A nanobody against a cyanobacterial transposase

The starting design is a 121-residue nanobody (VHH) that lays all three of its CDR loops against a transposase from Cyanophyceae, or possibly one domain of that protein. All structures and outcomes here are computed predictions, with no experiment behind them. Residues are numbered sequentially along each chain, without an antibody numbering scheme.

Target sequence: MSIDDPRQVRLLIEKMEASLPIPVRATPETLKIAETKGERYKPDHQFSIDKIFYTGDEGGIICSLKNESGKQTGLICSLTHLRIDNDHPLAADIQSYQKKRSMRIALQDGKTGKALRIAKQNRPKKGFGK

Starting nanobody: QVQLQESGGGLVQAGGSLRLSCAASGRTLQMNIMGWYRQAPGKERELVATINSIGVPKYADSVRGRFTIARDNAKNTVYLQMNSLNPEDTAVYYCNAVRVDLDNMKLDWYWGQGTQVTVSS

The two are predicted to dock like this:
Amino acid sequence: MSIDDPRQVRLLIEKMEASLPIPVRATPETLKIAETKGERYKPDHQFSIDKIFYTGDEGGIICSLKNESGKQTGLICSLTHLRIDNDHPLAADIQSYQKKRSMRIALQDGKTGKALRIAKQNRPKKGFGK
Amino acid sequence: QVQLQESGGGLVQAGGSLRLSCAASGRTLQMNIMGWYRQAPGKERELVATINSIGVPKYADSVRGRFTIARDNAKNTVYLQMNSLNPEDTAVYYCNAVRVDLDNMKLDWYWGQGTQVTVSS
């Protein structure tokens, strides 16, 4: 079974490409990866997505990040590990993808209770989950 | 090691067309993005067009509507159809491919040697 819906992914990538750069915040885990590369950021630091890659079901939608000043960071991460402001025009579309992918990954891992909780969420993602 | 080989450049009169091709060879690696950049004398290299593995293209504003990018994933090949060429399109055109290394969460960039496109008035 596939994790990502190919039509959703195509439509979402088209919309995101047209809207770059997209302001986001990253998860603590992503920020720790930045520290291993010598870059330290506050937990609420705002990045922008500047490049988008599709890596199939294995990695999904992968984003390259730059600083708010426009300087490259060297960071790439899954779109599911990013938080978009609810006011952004693509927030609903991005959050729908994040929810569906996270649910499908939980099901693939045999975590049916987690998958059900994700499926029942009725709000846009406000920040990184757990 | 991935190698990119461009073809299809040359001399063409304004209003004419050219079709560039670029094949990626080496290990059986699928490229996440393939595309074209160009560099005119005395200028910075600039994006022309890219296309990802699911066929979503991106174009520079200066070529939108005139150029069409396409890829053949089975052949690891990308094509650029260039129509309505004008002298400002004169440049060396470079094939580009990018692979996401998911194990190391980094990008691997590959470049061709370039092919000259010259548009005479």

The binder's CDR1 and CDR3 gather around a target strand carrying Lys51, Phe53, Tyr54 and Thr55, and CDR3 reaches on to Ile62, Ile76 and Cys77. CDR2 lies against a target helix bearing Arg10, Ile13, Glu14 and Glu17. Each candidate is built from, and compared with, the current lead, which at first is this starting design.

1. In CDR2, Val56 rests against the target's Arg10, Ile13 and Glu14, while in CDR3, Leu107 contacts the target's Phe53 and Ile76. How is binding affected by Val56Ala + Leu107Lys? Prediction: Negatively, and the starting design remains the lead. The candidate cannot be placed on the target with confidence, so its contacts are unknown. A smaller side chain at the helix or a charge beside hydrophobic residues could be responsible, but this pair cannot separate the two.

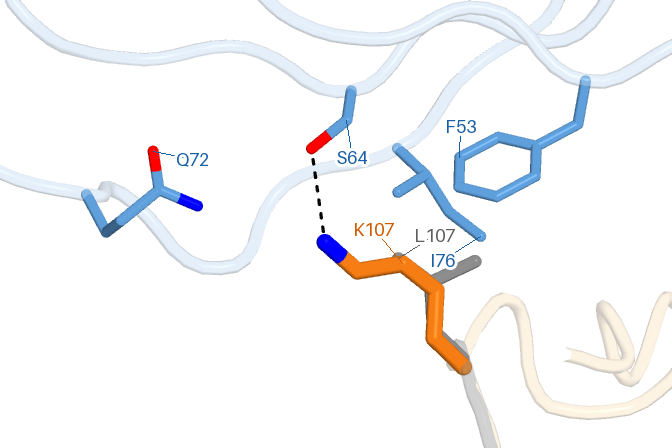
Leu107Lys near the target's Phe53, Ser64, Gln72 and Ile76, with the old side chain gray, the new one orange and target residues blue. The close-ups each come from a single predicted structure, whose polar contacts are dashed; some don't hold up in repeat predictions, and the text doesn't count them.

2. Ser53 in CDR2 hydrogen-bonds to the backbone of the target's Tyr54, and Leu102 in CDR3 nestles among the target's Thr55, Glu58, Gly59 and Ile62. Would Ser53Asn + Leu102Ile strengthen the binder's grip? Prediction: No, binding stays roughly where it was, and the lead is unchanged. Asn53 keeps the hydrogen bond, while Ile102 retains Thr55 and Glu58 but loses Gly59 and Ile62. Both substitutions preserve the general chemistry, which may explain why the pair is tolerated.

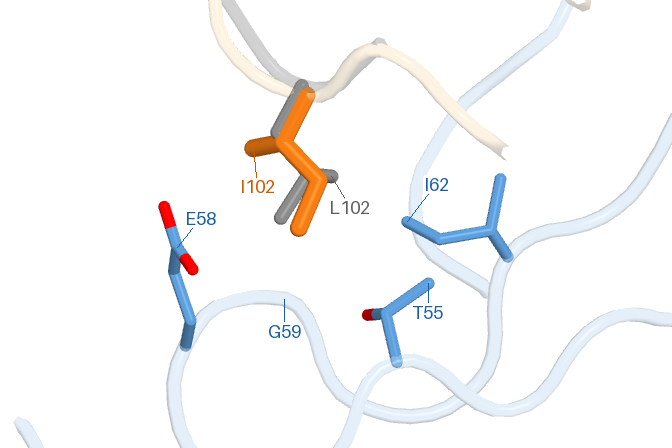
Leu102Ile with the target's Thr55, Glu58, Gly59 and Ile62.

3. Val56 sits on the target helix at Arg10, Ile13 and Glu14, and nearby Lys58 forms a salt bridge with the target's Glu17. Does Val56Ile + Lys58Val compromise binding? Prediction: It doesn't; it strengthens it, and this candidate becomes the current lead. Ile56 keeps the same partners, while Val58 only grazes Glu17. In CDR3, Val100 gains contact with the target's Ile62, and Met105 gains a backbone hydrogen bond to the target's Lys37. The larger isoleucine may cover the helix better, and the salt bridge appears dispensable, but neither substitution can take the credit alone.

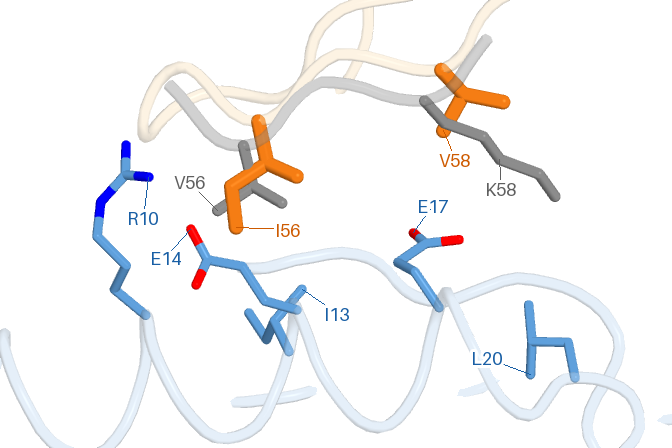
Val56Ile + Lys58Val beside the target's Arg10, Ile13, Glu14, Glu17 and Leu20.

4. Asn32 in CDR1 makes a hydrogen bond to the backbone of the target's Tyr54. How is binding affected by Asn32Asp? Prediction: It isn't, really, so the current lead stays. Asp32 loses the bond and only brushes the target's Phe53, Tyr54 and Thr55. Aspartate lacks asparagine's side-chain hydrogen-bond donor, and the unchanged outcome suggests that the interface depends little on this bond.

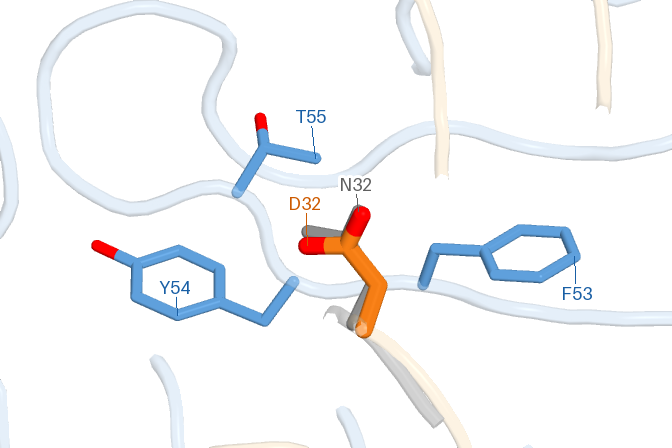
Asn32Asp next to the target's Phe53, Tyr54 and Thr55.

5. Ile54 in CDR2 lies against the target's Arg10 and Tyr54, and its backbone hydrogen-bonds to Arg10. Would Ile54Val tighten the binder's hold? Prediction: No, it weakens the grip, and the substitution is dropped. Val54 keeps the hydrogen bond and the contact with Tyr54, but its side chain no longer rests on Arg10. Valine is a carbon shorter and is probably too small to span the space between helix and strand.

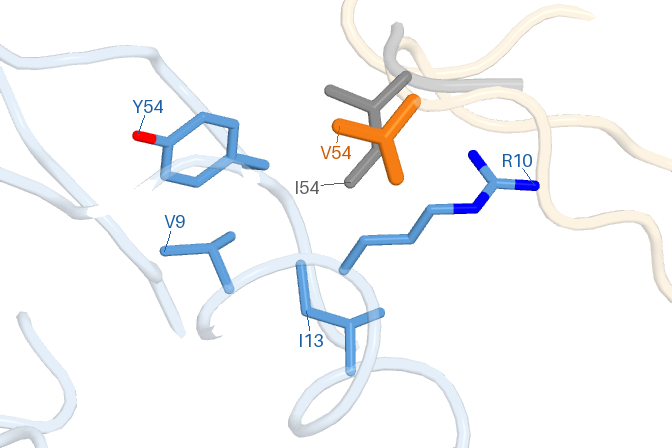
Ile54Val among the target's Val9, Arg10, Ile13 and Tyr54.

6. Ser53 bonds to the target's Tyr54 backbone, while Ile54 engages both that tyrosine and the target's Arg10. Does Ser53Thr + Ile54Val compromise binding? Prediction: Yes, binding is compromised, and the current lead stands. Thr53 keeps its hydrogen bond, but Val54 is left touching only Tyr54. Ile56 also loses Arg10, and Met105 loses its backbone bond to the target's Lys37. Since Ile54Val is unfavorable by itself, it is the likelier cause.

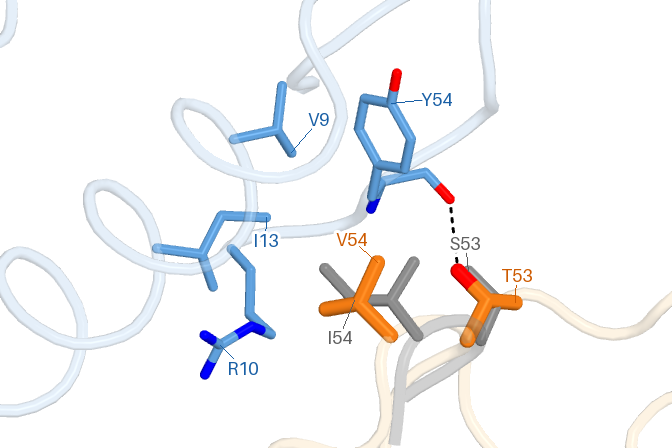
Ser53Thr + Ile54Val with the target's Val9, Arg10, Ile13 and Tyr54.

7. Ile33 in CDR1 leans on the ring of the target's Phe53. How is binding affected by Ile33Phe? Prediction: Negatively, so the lead keeps its isoleucine. Phe33 still touches Phe53, and the contacts do not explain the loss. One possibility is that a rigid ring fits poorly where several binder side chains already converge.

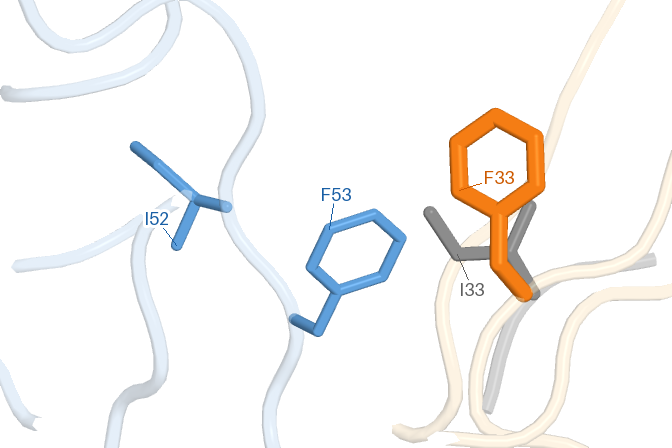
Ile33Phe beside the target's Ile52 and Phe53.

8. Ser53 supplies a hydrogen bond to the target's Tyr54 backbone. Would Ser53Thr alone strengthen the grip? Prediction: No, binding stays about where it was, and serine is retained. Thr53 makes the same bond, so its extra methyl group seems to be accommodated without benefit. This supports Ile54Val as the source of the loss in candidate 6.

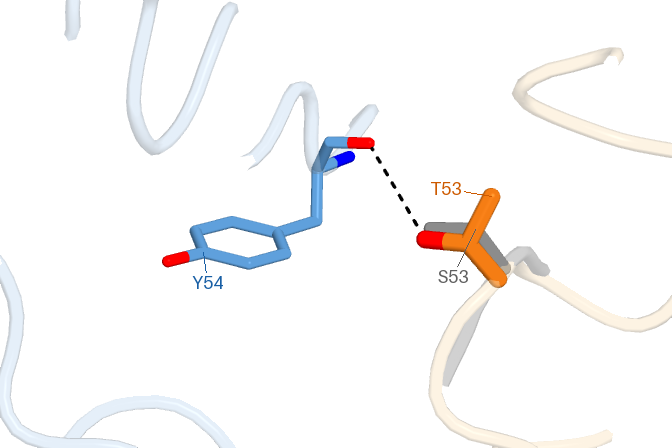
Ser53Thr and the target's Tyr54.

9. Val98 in CDR3 is another of the residues touching the target's Phe53. Does Val98Ile compromise binding? Prediction: It doesn't; binding improves, and this becomes the current lead. Ile98 still contacts Phe53, although Val100 loses touch with the target's Ile62. No new partner accounts for the gain, but the added carbon plausibly gives a snugger hydrophobic fit against the ring.

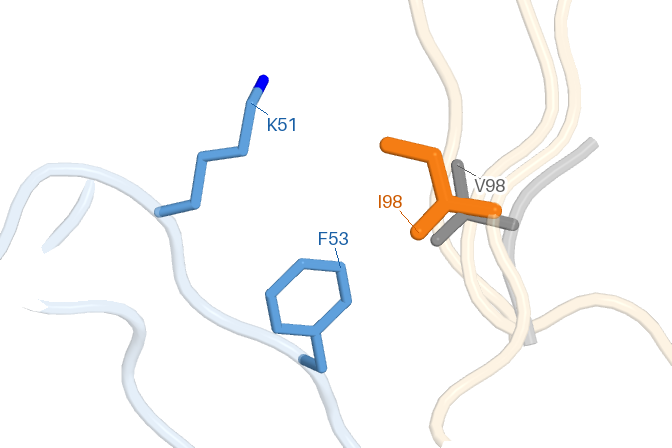
Val98Ile near the target's Lys51 and Phe53.

10. Ile33 contacts the target's Phe53, and Leu102 fills a niche formed by the target's Thr55, Glu58, Gly59 and Ile62. How is binding affected by Ile33Val + Leu102Asn? Prediction: Very negatively, and both substitutions are discarded. No reliable binding arrangement emerges, so there are no new contacts to read. A polar amide may suit leucine's niche poorly, and valine offers Phe53 less surface, but their shares of the loss are unknown.

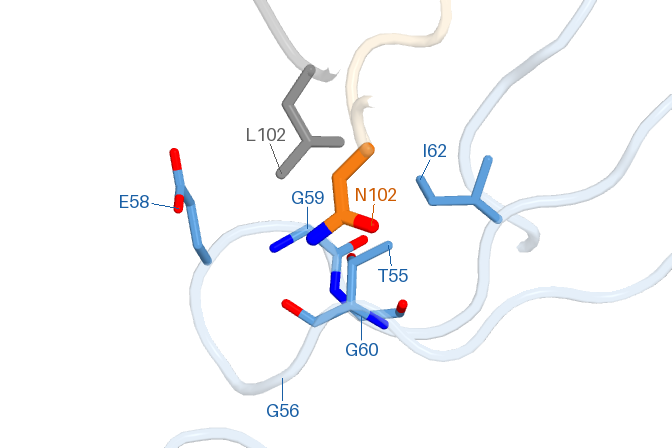
Leu102Asn, laid onto the earlier design's pose, with the target's Thr55, Gly56, Glu58, Gly59, Gly60 and Ile62.

11. Arg99 lies in CDR3 between Ile98 and Val100 and has no lasting contact with the target. Would Arg99His strengthen the binder's grip? Prediction: No, binding is much the same, and the lead does not change. His99 likewise finds no steady partner, so this side chain probably points away from the interface.

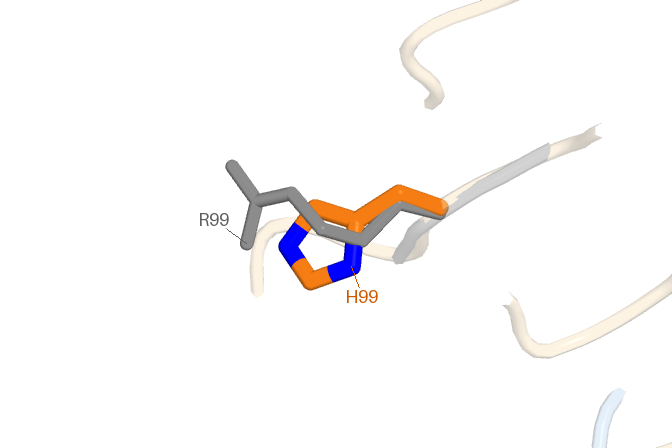
Arg99His, with no target residue close enough to be drawn.

12. Asn32 hydrogen-bonds to the target's Tyr54 backbone, and Met105 in CDR3 lies across the target's Ile76 and Cys77. Does Asn32Asp + Met105Leu compromise binding? Prediction: Yes, binding suffers, and the current lead is kept. Asp32 again only skims the strand. Leu105 leaves Ile76 and Cys77 for the target's own Ile33, and Leu102 loses the target's Thr55. Asn32Asp alone made little difference on the previous lead, so Met105Leu is the likelier cause, perhaps because branched leucine cannot follow the path of a long, flexible methionine.

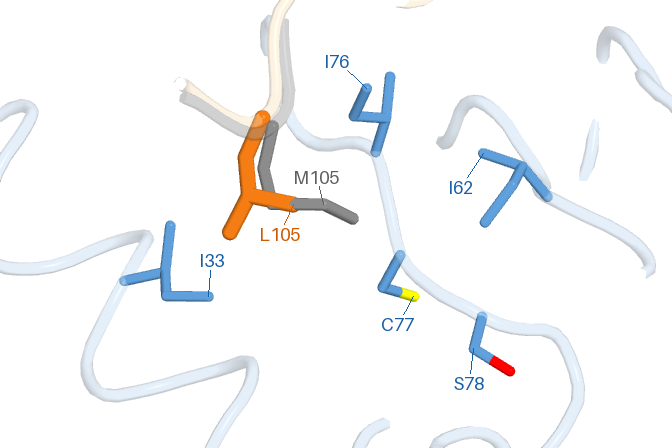
Met105Leu with the target's Ile33, Ile62, Ile76, Cys77 and Ser78.

13. Ser53 holds its hydroxyl group against the backbone of the target's Tyr54. How is binding affected by Ser53Trp? Prediction: Negatively, and by a large margin, so serine stays. Trp53 touches Tyr54 but makes no hydrogen bond, and Ile56 loses the target's Arg10. Serine, threonine and asparagine all preserve the bond, which suggests a tight polar site where a bulky ring pushes CDR2 out of position.

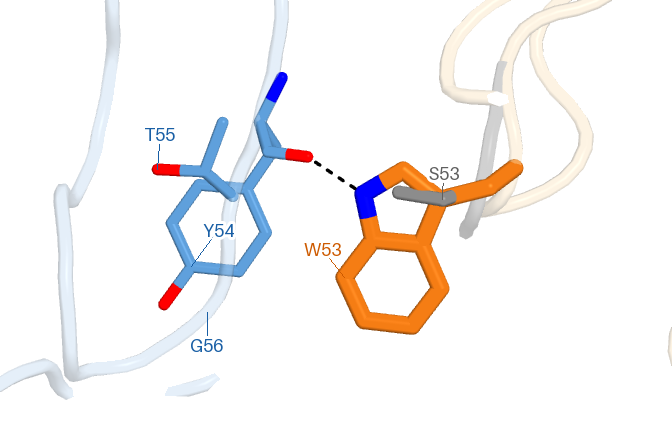
Ser53Trp beside the target's Tyr54, Thr55 and Gly56.

14. Leu107 rests on the target's Phe53 and Ile76. Would Leu107Lys alone strengthen the grip? Prediction: No, binding stays roughly level, and the lead keeps leucine. Lys107 retains both contacts and adds a hydrogen bond to the target's Ser64, while the binder's Ile33 gains contact with the target's Lys51. Lysine's hydrocarbon stem can apparently stand in for leucine. This points toward Val56Ala as the problem in candidate 1, although the lead has changed since then.

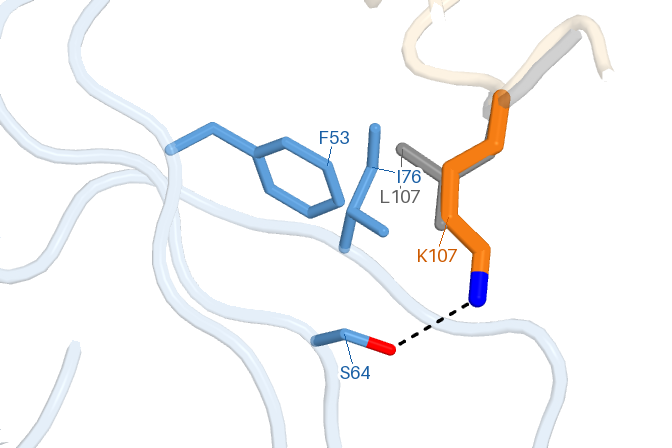
Leu107Lys with the target's Phe53, Ser64 and Ile76.

15. The binder's Ile33 makes a hydrophobic contact with the target's Phe53. Does Ile33Glu compromise binding? Prediction: It doesn't; it strengthens it, making this the current lead. Glu33 still touches Phe53 and forms a salt bridge with the target's Lys51, while Val100 regains the target's Ile62. Glutamate probably suits this spot because its stem lies against the ring while its carboxylate reaches the positive charge, a pairing that neither isoleucine nor phenylalanine offers.

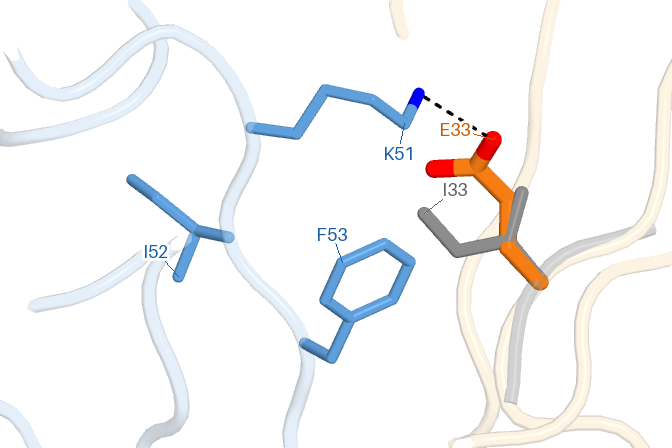
Ile33Glu with the target's Lys51, Ile52 and Phe53.

The best design overall is candidate 15, which carries Ile33Glu + Val56Ile + Lys58Val + Val98Ile. Its interface is modelled with confidence, and it is predicted to bind far better than the starting design.

Final nanobody: QVQLQESGGGLVQAGGSLRLSCAASGRTLQMNEMGWYRQAPGKERELVATINSIGIPVYADSVRGRFTIARDNAKNTVYLQMNSLNPEDTAVYYCNAIRVDLDNMKLDWYWGQGTQVTVSS

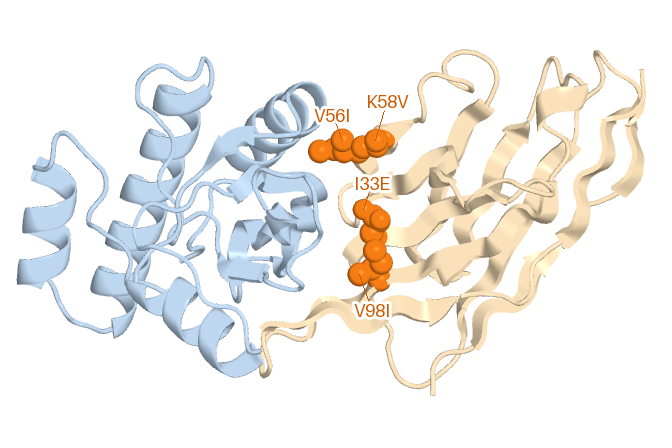
The whole final complex, with the target pale blue, the binder pale orange and the side chains that differ from the start as orange spheres.

The predictions favor a binder that surrounds the target's Phe53 with aliphatic surface from Ile98, Val100 and Leu107, and meets the neighboring target Lys51 with a glutamate at binder position 33. Along the target helix, they favor isoleucine at binder position 54 and, with less certainty, at 56, while a salt bridge to Glu17 appears optional. Binder position 53 needs a small polar side chain that can bond to the target's Tyr54 backbone. In CDR3, paired substitutions suggest keeping an aliphatic residue at 102 for the niche by Thr55, and methionine at 105 for Ile76 and Cys77. Positions 32, 99 and 107 tolerate the alternatives tried singly.

The predictions argue against aromatic rings at binder positions 33 and 53 and against shortening Ile54. On weaker evidence from pairs, they also discourage Val56Ala, Met105Leu and the combination Ile33Val + Leu102Asn.